Substitutions in a minibinder against a Psychromonas histone acetyltransferase

The target is a histone acetyltransferase from Psychromonas, or possibly one domain of it.

Target sequence: MLAADKPYRIVTYCCDYAVEVTDIFYAAVHSIDPKVYSLAQQSAWATLPINYRQWAKRLSVKKPFLLLIEEQVVGFMELDDDGHIDCAYVHPHFQQQGVGSLLLTYIINHAQGMGLPVLYVEASMLAKPLFEKFGFKIVRQQTAWRNGLAFVQYVMQRNISFKVKKGKYNA

Starting binder: MATSRELYLEIERLGRLPEREAARLRRKYREHVELSDSPEEEERFAEFAQRILDVVRRLGGDPERTAQRASELLSQPV

Modelled complex:
Amino acid sequence: MLAADKPYRIVTYCCDYAVEVTDIFYAAVHSIDPKVYSLAQQSAWATLPINYRQWAKRLSVKKPFLLLIEEQVVGFMELDDDGHIDCAYVHPHFQQQGVGSLLLTYIINHAQGMGLPVLYVEASMLAKPLFEKFGFKIVRQQTAWRNGLAFVQYVMQRNISFKVKKGKYNA
Amino acid sequence: MATSRELYLEIERLGRLPEREAARLRRKYREHVELSDSPEEEERFAEFAQRILDVVRRLGGDPERTAQRASELLSQPV
């Protein structure tokens, strides 16, 4: 049974989730196949030791959407008020089980309700297929630098059409 | 050296950062103002803002190249 087939909730971050969300970021990065991102790249992206205080400060502003299964946070995704998708991570035990798709579906619907014209993201090689599945298109490739190491990113975006309601509710 | 605030305001005054990158910078600056509480954080943000200002001054007549270079800087940790 895939995680996406289980009962789930999507909630907005609150400070009680700070440690759990931070742990997901670190677990997801450090679980990547070293043939994809070397151990040095993983350490540069998610630098140890974990600074939980700094993460809690950041999360208090970013306030990601969290997907919960049996009250455990299994993934999170951040949406800025201009349509920028920032951090998006899924706990390693729940990867490739539809969690990212549920979060991105929620994000797209939420952005439509906000009236945002476009969503955009700087996707890693690993995240690129998810965004392509949801109709994001590559605008350009770029390089992110962290602690002296280079990371290829794909700048991707998707237009969001406003909903047009025809007529009034017919009784 | 110039402060984060002085550098940010100069970037805004020049008005040559494309809208998406300007919004991203504005958000990062707002987060810096709300959350930073050390001289080290101020120094890092000022250095970051100086790099963005240099891009704007050098490439501001070419919006596409400006957006590309600024996006790369905006995608790095401050």

All structures and binding effects here are computed predictions, not experimental measurements.

1. Would R20L, in helix 2, where the arginine rests on target Y120 and hydrogen-bonds to Q157, make binding worse or better? Far worse, by prediction. No reliable bound arrangement emerges, perhaps because leucine cannot supply the hydrogen bond. The starting design remains the reference, the best so far.

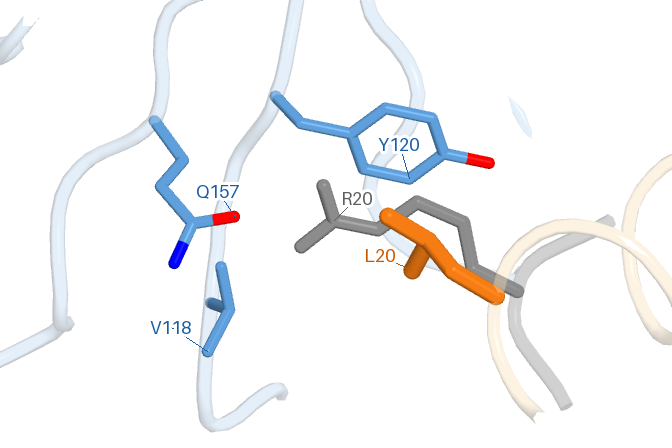
R20L with target V118, Y120 and Q157; close-ups show the old side chain in gray, the new in orange and target residues in blue. Here and below, any dashes link polar atoms that lie close in one sampled model; the text counts only contacts that most of the models share.

2. Does E41Q, which replaces a helix 3 glutamate salt-bridged to target K57, leave affinity intact? No, predicted affinity drops steeply, and the binder's placement becomes uncertain. Glutamine is similar in size but neutral, so the charge probably matters.

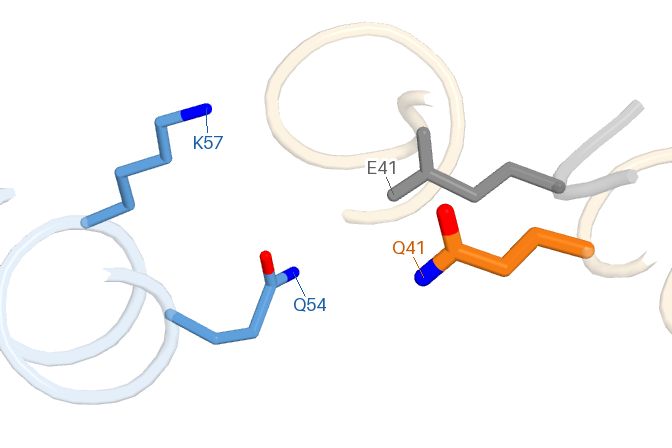
E41Q with target Q54 and K57.

3. Does E34F, at a helix 2 glutamate that only grazes target V61, help or harm binding? It harms predicted binding badly, leaving no trustworthy complex. So faint an original contact does not explain the loss.

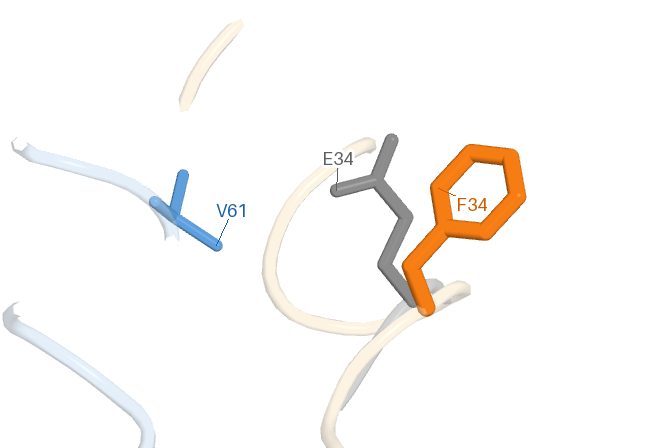
E34F with target V61, the variant overlaid on the earlier design's pose.

4. Would L59D, at a helix 3 leucine with no lasting target contact, weaken or strengthen binding? It strengthens predicted binding and enters the reference. The aspartate also stays off the target, while binder E72 gains a hydrogen bond to the backbone of target T143. The benefit is presumably indirect.

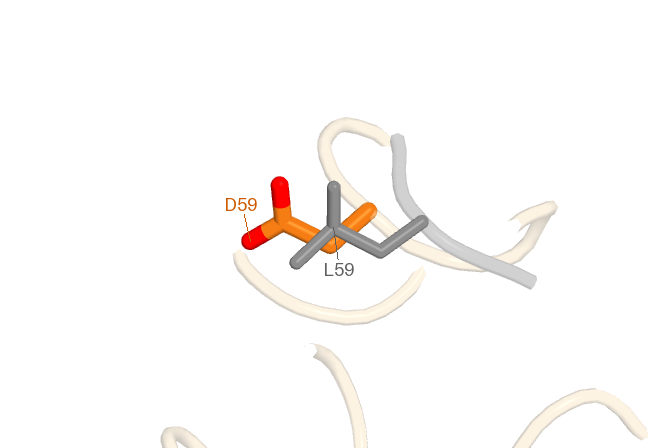
L59D, with no target residue near enough to draw.

5. Does affinity survive E41R, which reverses the charge paired with target K57? No, predicted affinity falls. The arginine merely brushes target Q54. Binder R27 gains contacts with target D82, H84 and Y120 but loses its bridge to D81, while binder R20 leaves target Y120 and binder R24 loses its bridge to target E122. Both substitutions at 41 suggest a need for an acid, though the contacts do not explain why reversal costs less than neutralization.

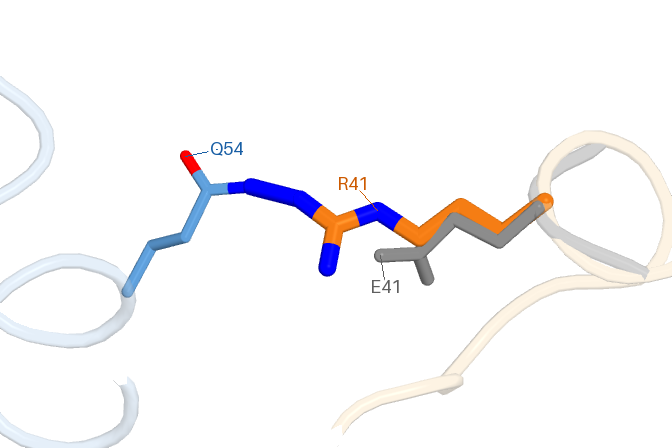
E41R with target Q54, the old binder overlaid on the new pose.

6. With L59D in place, does R20L help or harm, given the arginine's contacts with target Y120 and Q157? Again it does heavy predicted harm. Leucine keeps the Y120 packing but lacks the Q157 hydrogen bond, suggesting that nonpolar contact is insufficient. Among other shifts, binder R30 displaces R27 as the partner of target D81, and binder D37 loses a salt bridge to target R53.

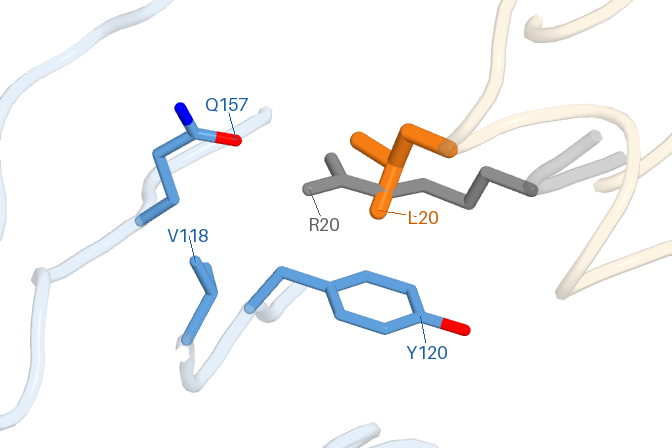
R20L with target V118, Y120 and Q157.

7. Would E34A, shortening the glutamate that skims target V61, make the binder worse or better? Much worse in the model, with no dependable placement. Since small and large replacements both lose, bulk alone is an unlikely cause. Glutamate's charge or polarity may matter in a way the contacts do not show.

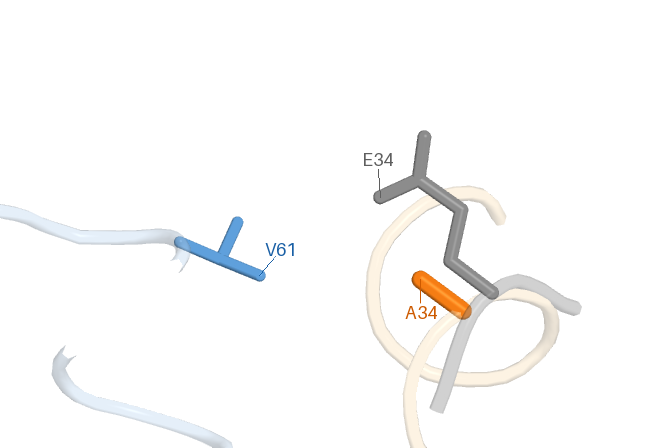
E34A with target V61.

8. Is affinity preserved by L35Q, where the helix 2 leucine packs against target K57 and V61 and its backbone hydrogen-bonds to K57? No, expected affinity plunges, and no convincing complex forms. A polar amide probably suits valine and the lysine's hydrocarbon stem poorly.

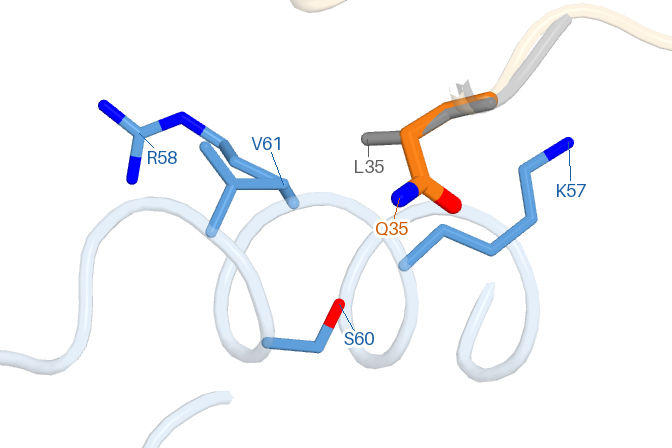
L35Q with target K57, R58, S60 and V61.

9. Does R20M, replacing the arginine against target Y120 and Q157, help or harm? It is predicted to harm greatly. Methionine packs on Y120 but, like leucine, makes no bond to Q157, again pointing to arginine's polar tip. Target D81 switches from binder R27 to R30, binder E31 comes close to the like-charged target D80, and binder E72 loses its bond to target T143.

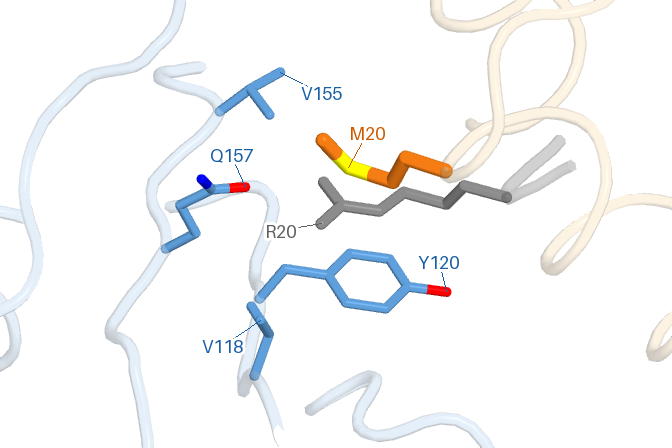
R20M with target V118, Y120, V155 and Q157.

10. Would D37Q, at a loop aspartate salt-bridged in the reference to target R53 and K57, worsen or improve binding? It worsens computed binding severely. Glutamine hardly reaches K57 and the bridges disappear, so this basic patch seems to want a negative charge. Binder R24 also shifts from target Y120 to H84.

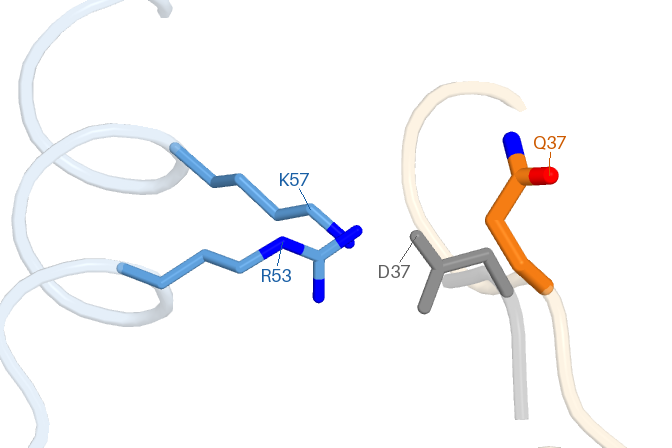
D37Q with target R53 and K57.

11. Does R27N leave affinity intact, when this helix 2 arginine packs on target D80 and forms salt bridges with D80, D81 and D82? No, predicted affinity falls sharply. Asparagine makes only glancing contact with these aspartates, and likely lacks both the reach and the charge. New packing of binder A23 on target D82, and of binder R24 on target H84, does not compensate.

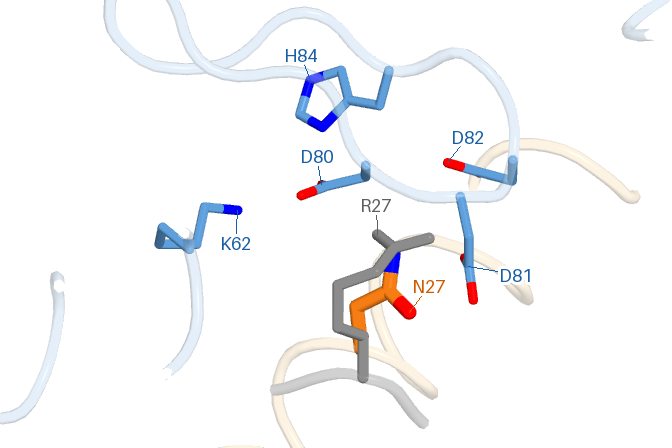
R27N with target K62, D80, D81, D82 and H84.

12. Is R27Y, at the same arginine bridging target D80, D81 and D82, a help or a harm? A large predicted harm, with no well-defined binding position. Tyrosine is longer than asparagine but still neutral, which suggests size cannot stand in for charge.

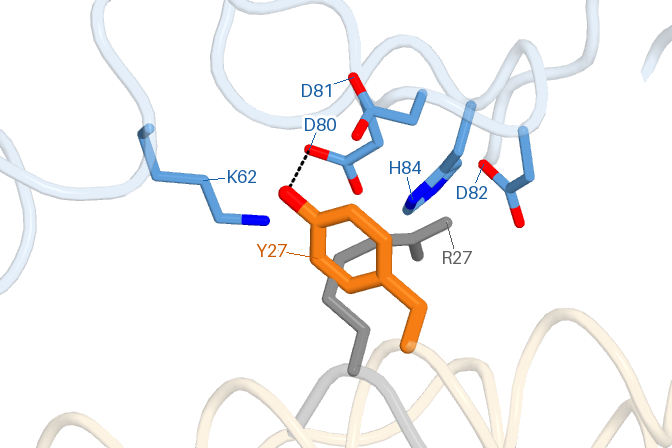
R27Y with target K62, D80, D81, D82 and H84.

13. Would R24F, where the helix 2 arginine lies on target Y120 and pairs with E122, make binding worse or better? Far worse, as modelled, and the arrangement is too uncertain to read. A ring might pack against tyrosine, but it cannot replace the salt bridge, the likely loss.

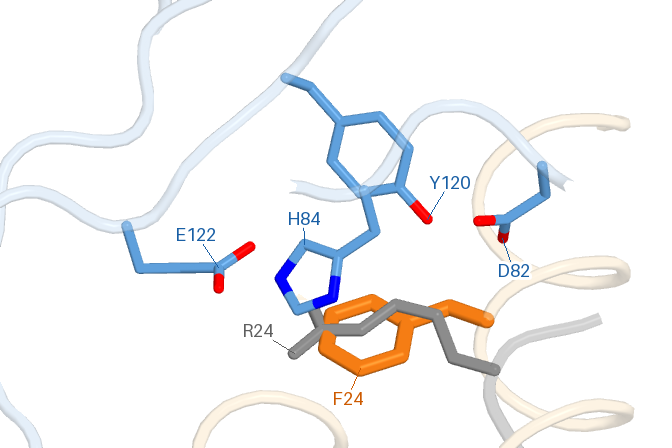
R24F with target D82, H84, Y120 and E122.

14. Does P77Q, at a tail proline resting on target R146, leave affinity unchanged? No, predicted affinity actually rises, and P77Q joins L59D in the reference. Glutamine packs on R146 too, so the contacts do not explain the gain. A more flexible, polar tail may sit more comfortably there.

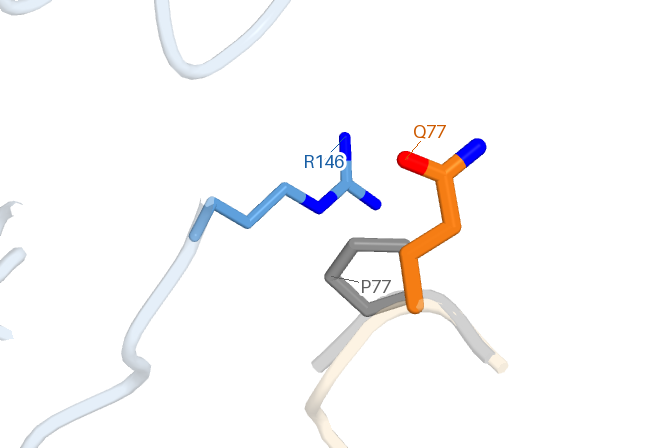
P77Q with target R146.

15. Does L35F, enlarging the leucine that contacts target K57 and V61, help or harm? It harms predicted binding greatly, although phenylalanine keeps the packing and the backbone hydrogen bond. Binder R24 moves from target Y120 to H84, and binder R27 and S75 gain bonds to target D82 and Q153, respectively. These changes offer no clear cause. Together with L35Q, the result suggests that both shape and nonpolar character matter.

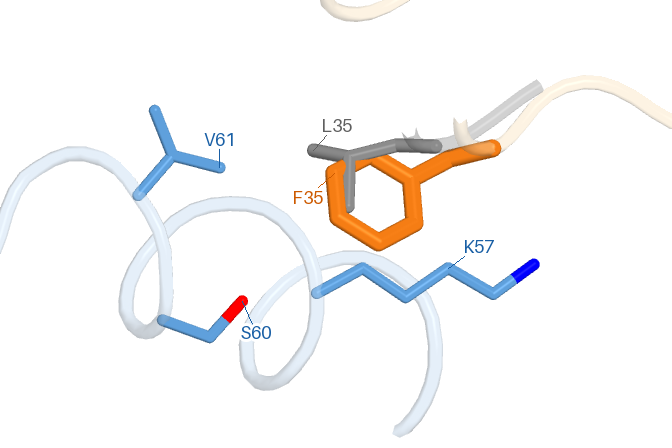
L35F with target K57, S60 and V61.

16. Would S75G, at a helix 4 serine hydrogen-bonded to target Q142, weaken or strengthen binding? It weakens predicted binding markedly. Glycine has no hydroxyl for that bond and only brushes target A144 and R146. It may also loosen the end of the helix.

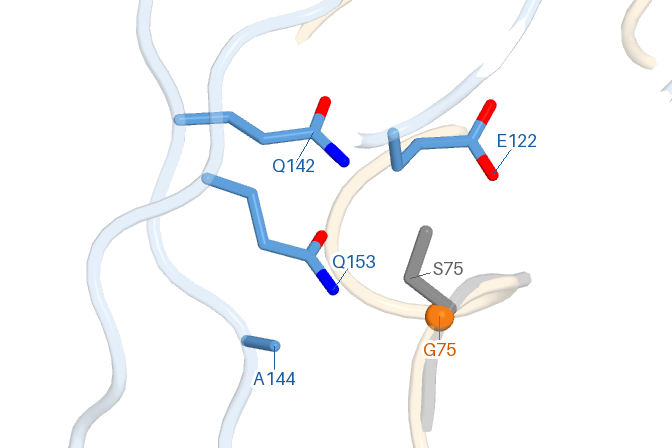
S75G with target E122, Q142, A144 and Q153.

17. Does affinity hold with R27A, where the arginine now bridges target D80 and D81 and lies near the like-charged K62? No, computed affinity drops steeply, and no credible complex remains. As with asparagine and tyrosine, losing the attraction to the aspartates apparently outweighs any relief of repulsion from K62.

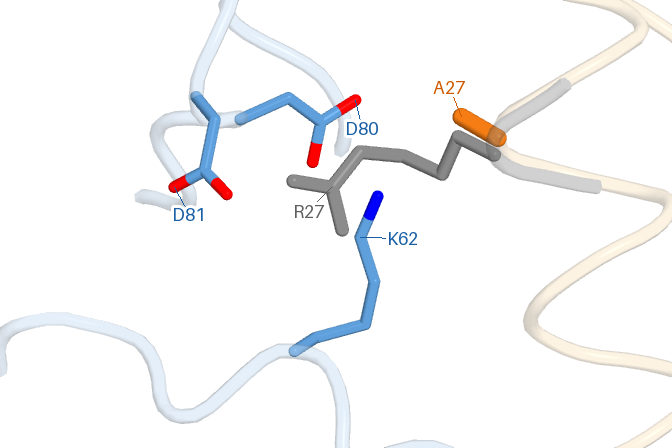
R27A with target K62, D80 and D81.

18. Does S4A, at a helix 1 serine with no stable target contact, help or harm? It helps predicted binding and is kept. Alanine stays off the target too. Binder R24 trades packing on target Y120 for H84 and E122, and binder R27 regains its bridge to target D82. Binder E31 leaves target V61, and binder L35 loses its backbone bond to target K57. Similar shifts at R24 and R27 accompanied L35F, so they hardly explain the gain. Alanine may instead steady the helix.

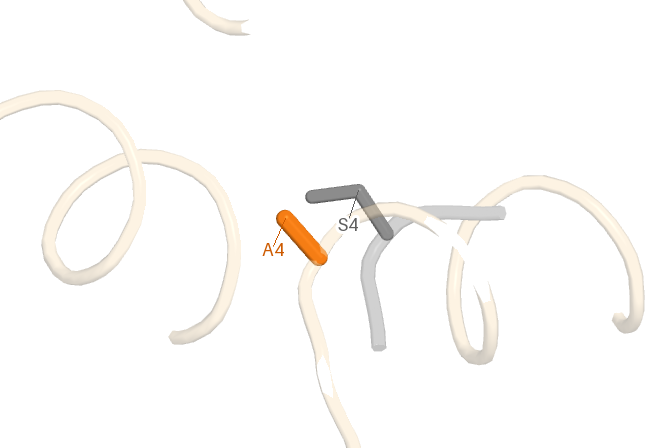
S4A, with no target residue near enough to draw.

The best design overall carries S4A, L59D and P77Q. It is predicted to bind far better than the start, with a confidently modelled interface.

Final binder: MATARELYLEIERLGRLPEREAARLRRKYREHVELSDSPEEEERFAEFAQRILDVVRRDGGDPERTAQRASELLSQQV

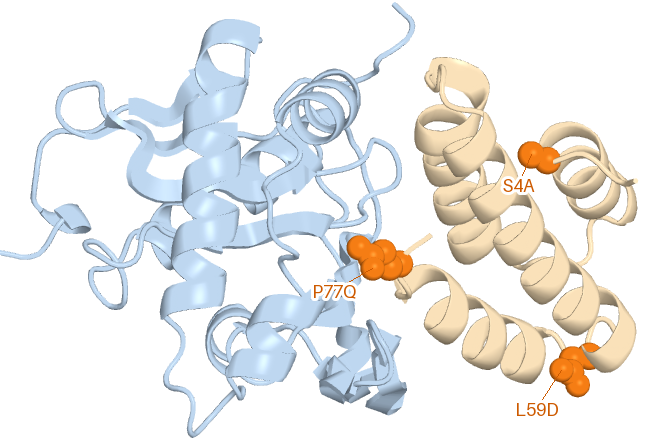
The whole final complex, with the target in pale blue, the binder in pale orange and side chains that differ from the start as orange spheres.

What does this target want from a binder? The predictions favor complementary charges. Binder R27 serves the acidic loop of target D80, D81 and D82, and binder R24 pairs with target E122. Binder R20 supplies both packing on target Y120 and a hydrogen bond to Q157. The target's basic helix favors acids, with binder D37 facing target R53 and binder E41 facing target K57 and Q54.

Beside these, the predictions favor leucine at binder position 35, against target K57, and glutamate at 34, despite its scant contact. Serine at 75 offers a small hydrogen-bonding side chain to target Q142 and Q153. Binder E31, Q68, S71, E72 and Q76 also make contact but are untested.

The changes to avoid are neutralizing or reversing the tested interface charges, making position 35 polar or aromatic, and removing the hydroxyl at 75. The predicted gains come from positions off the interface and from the tail, with the charged contacts left in place.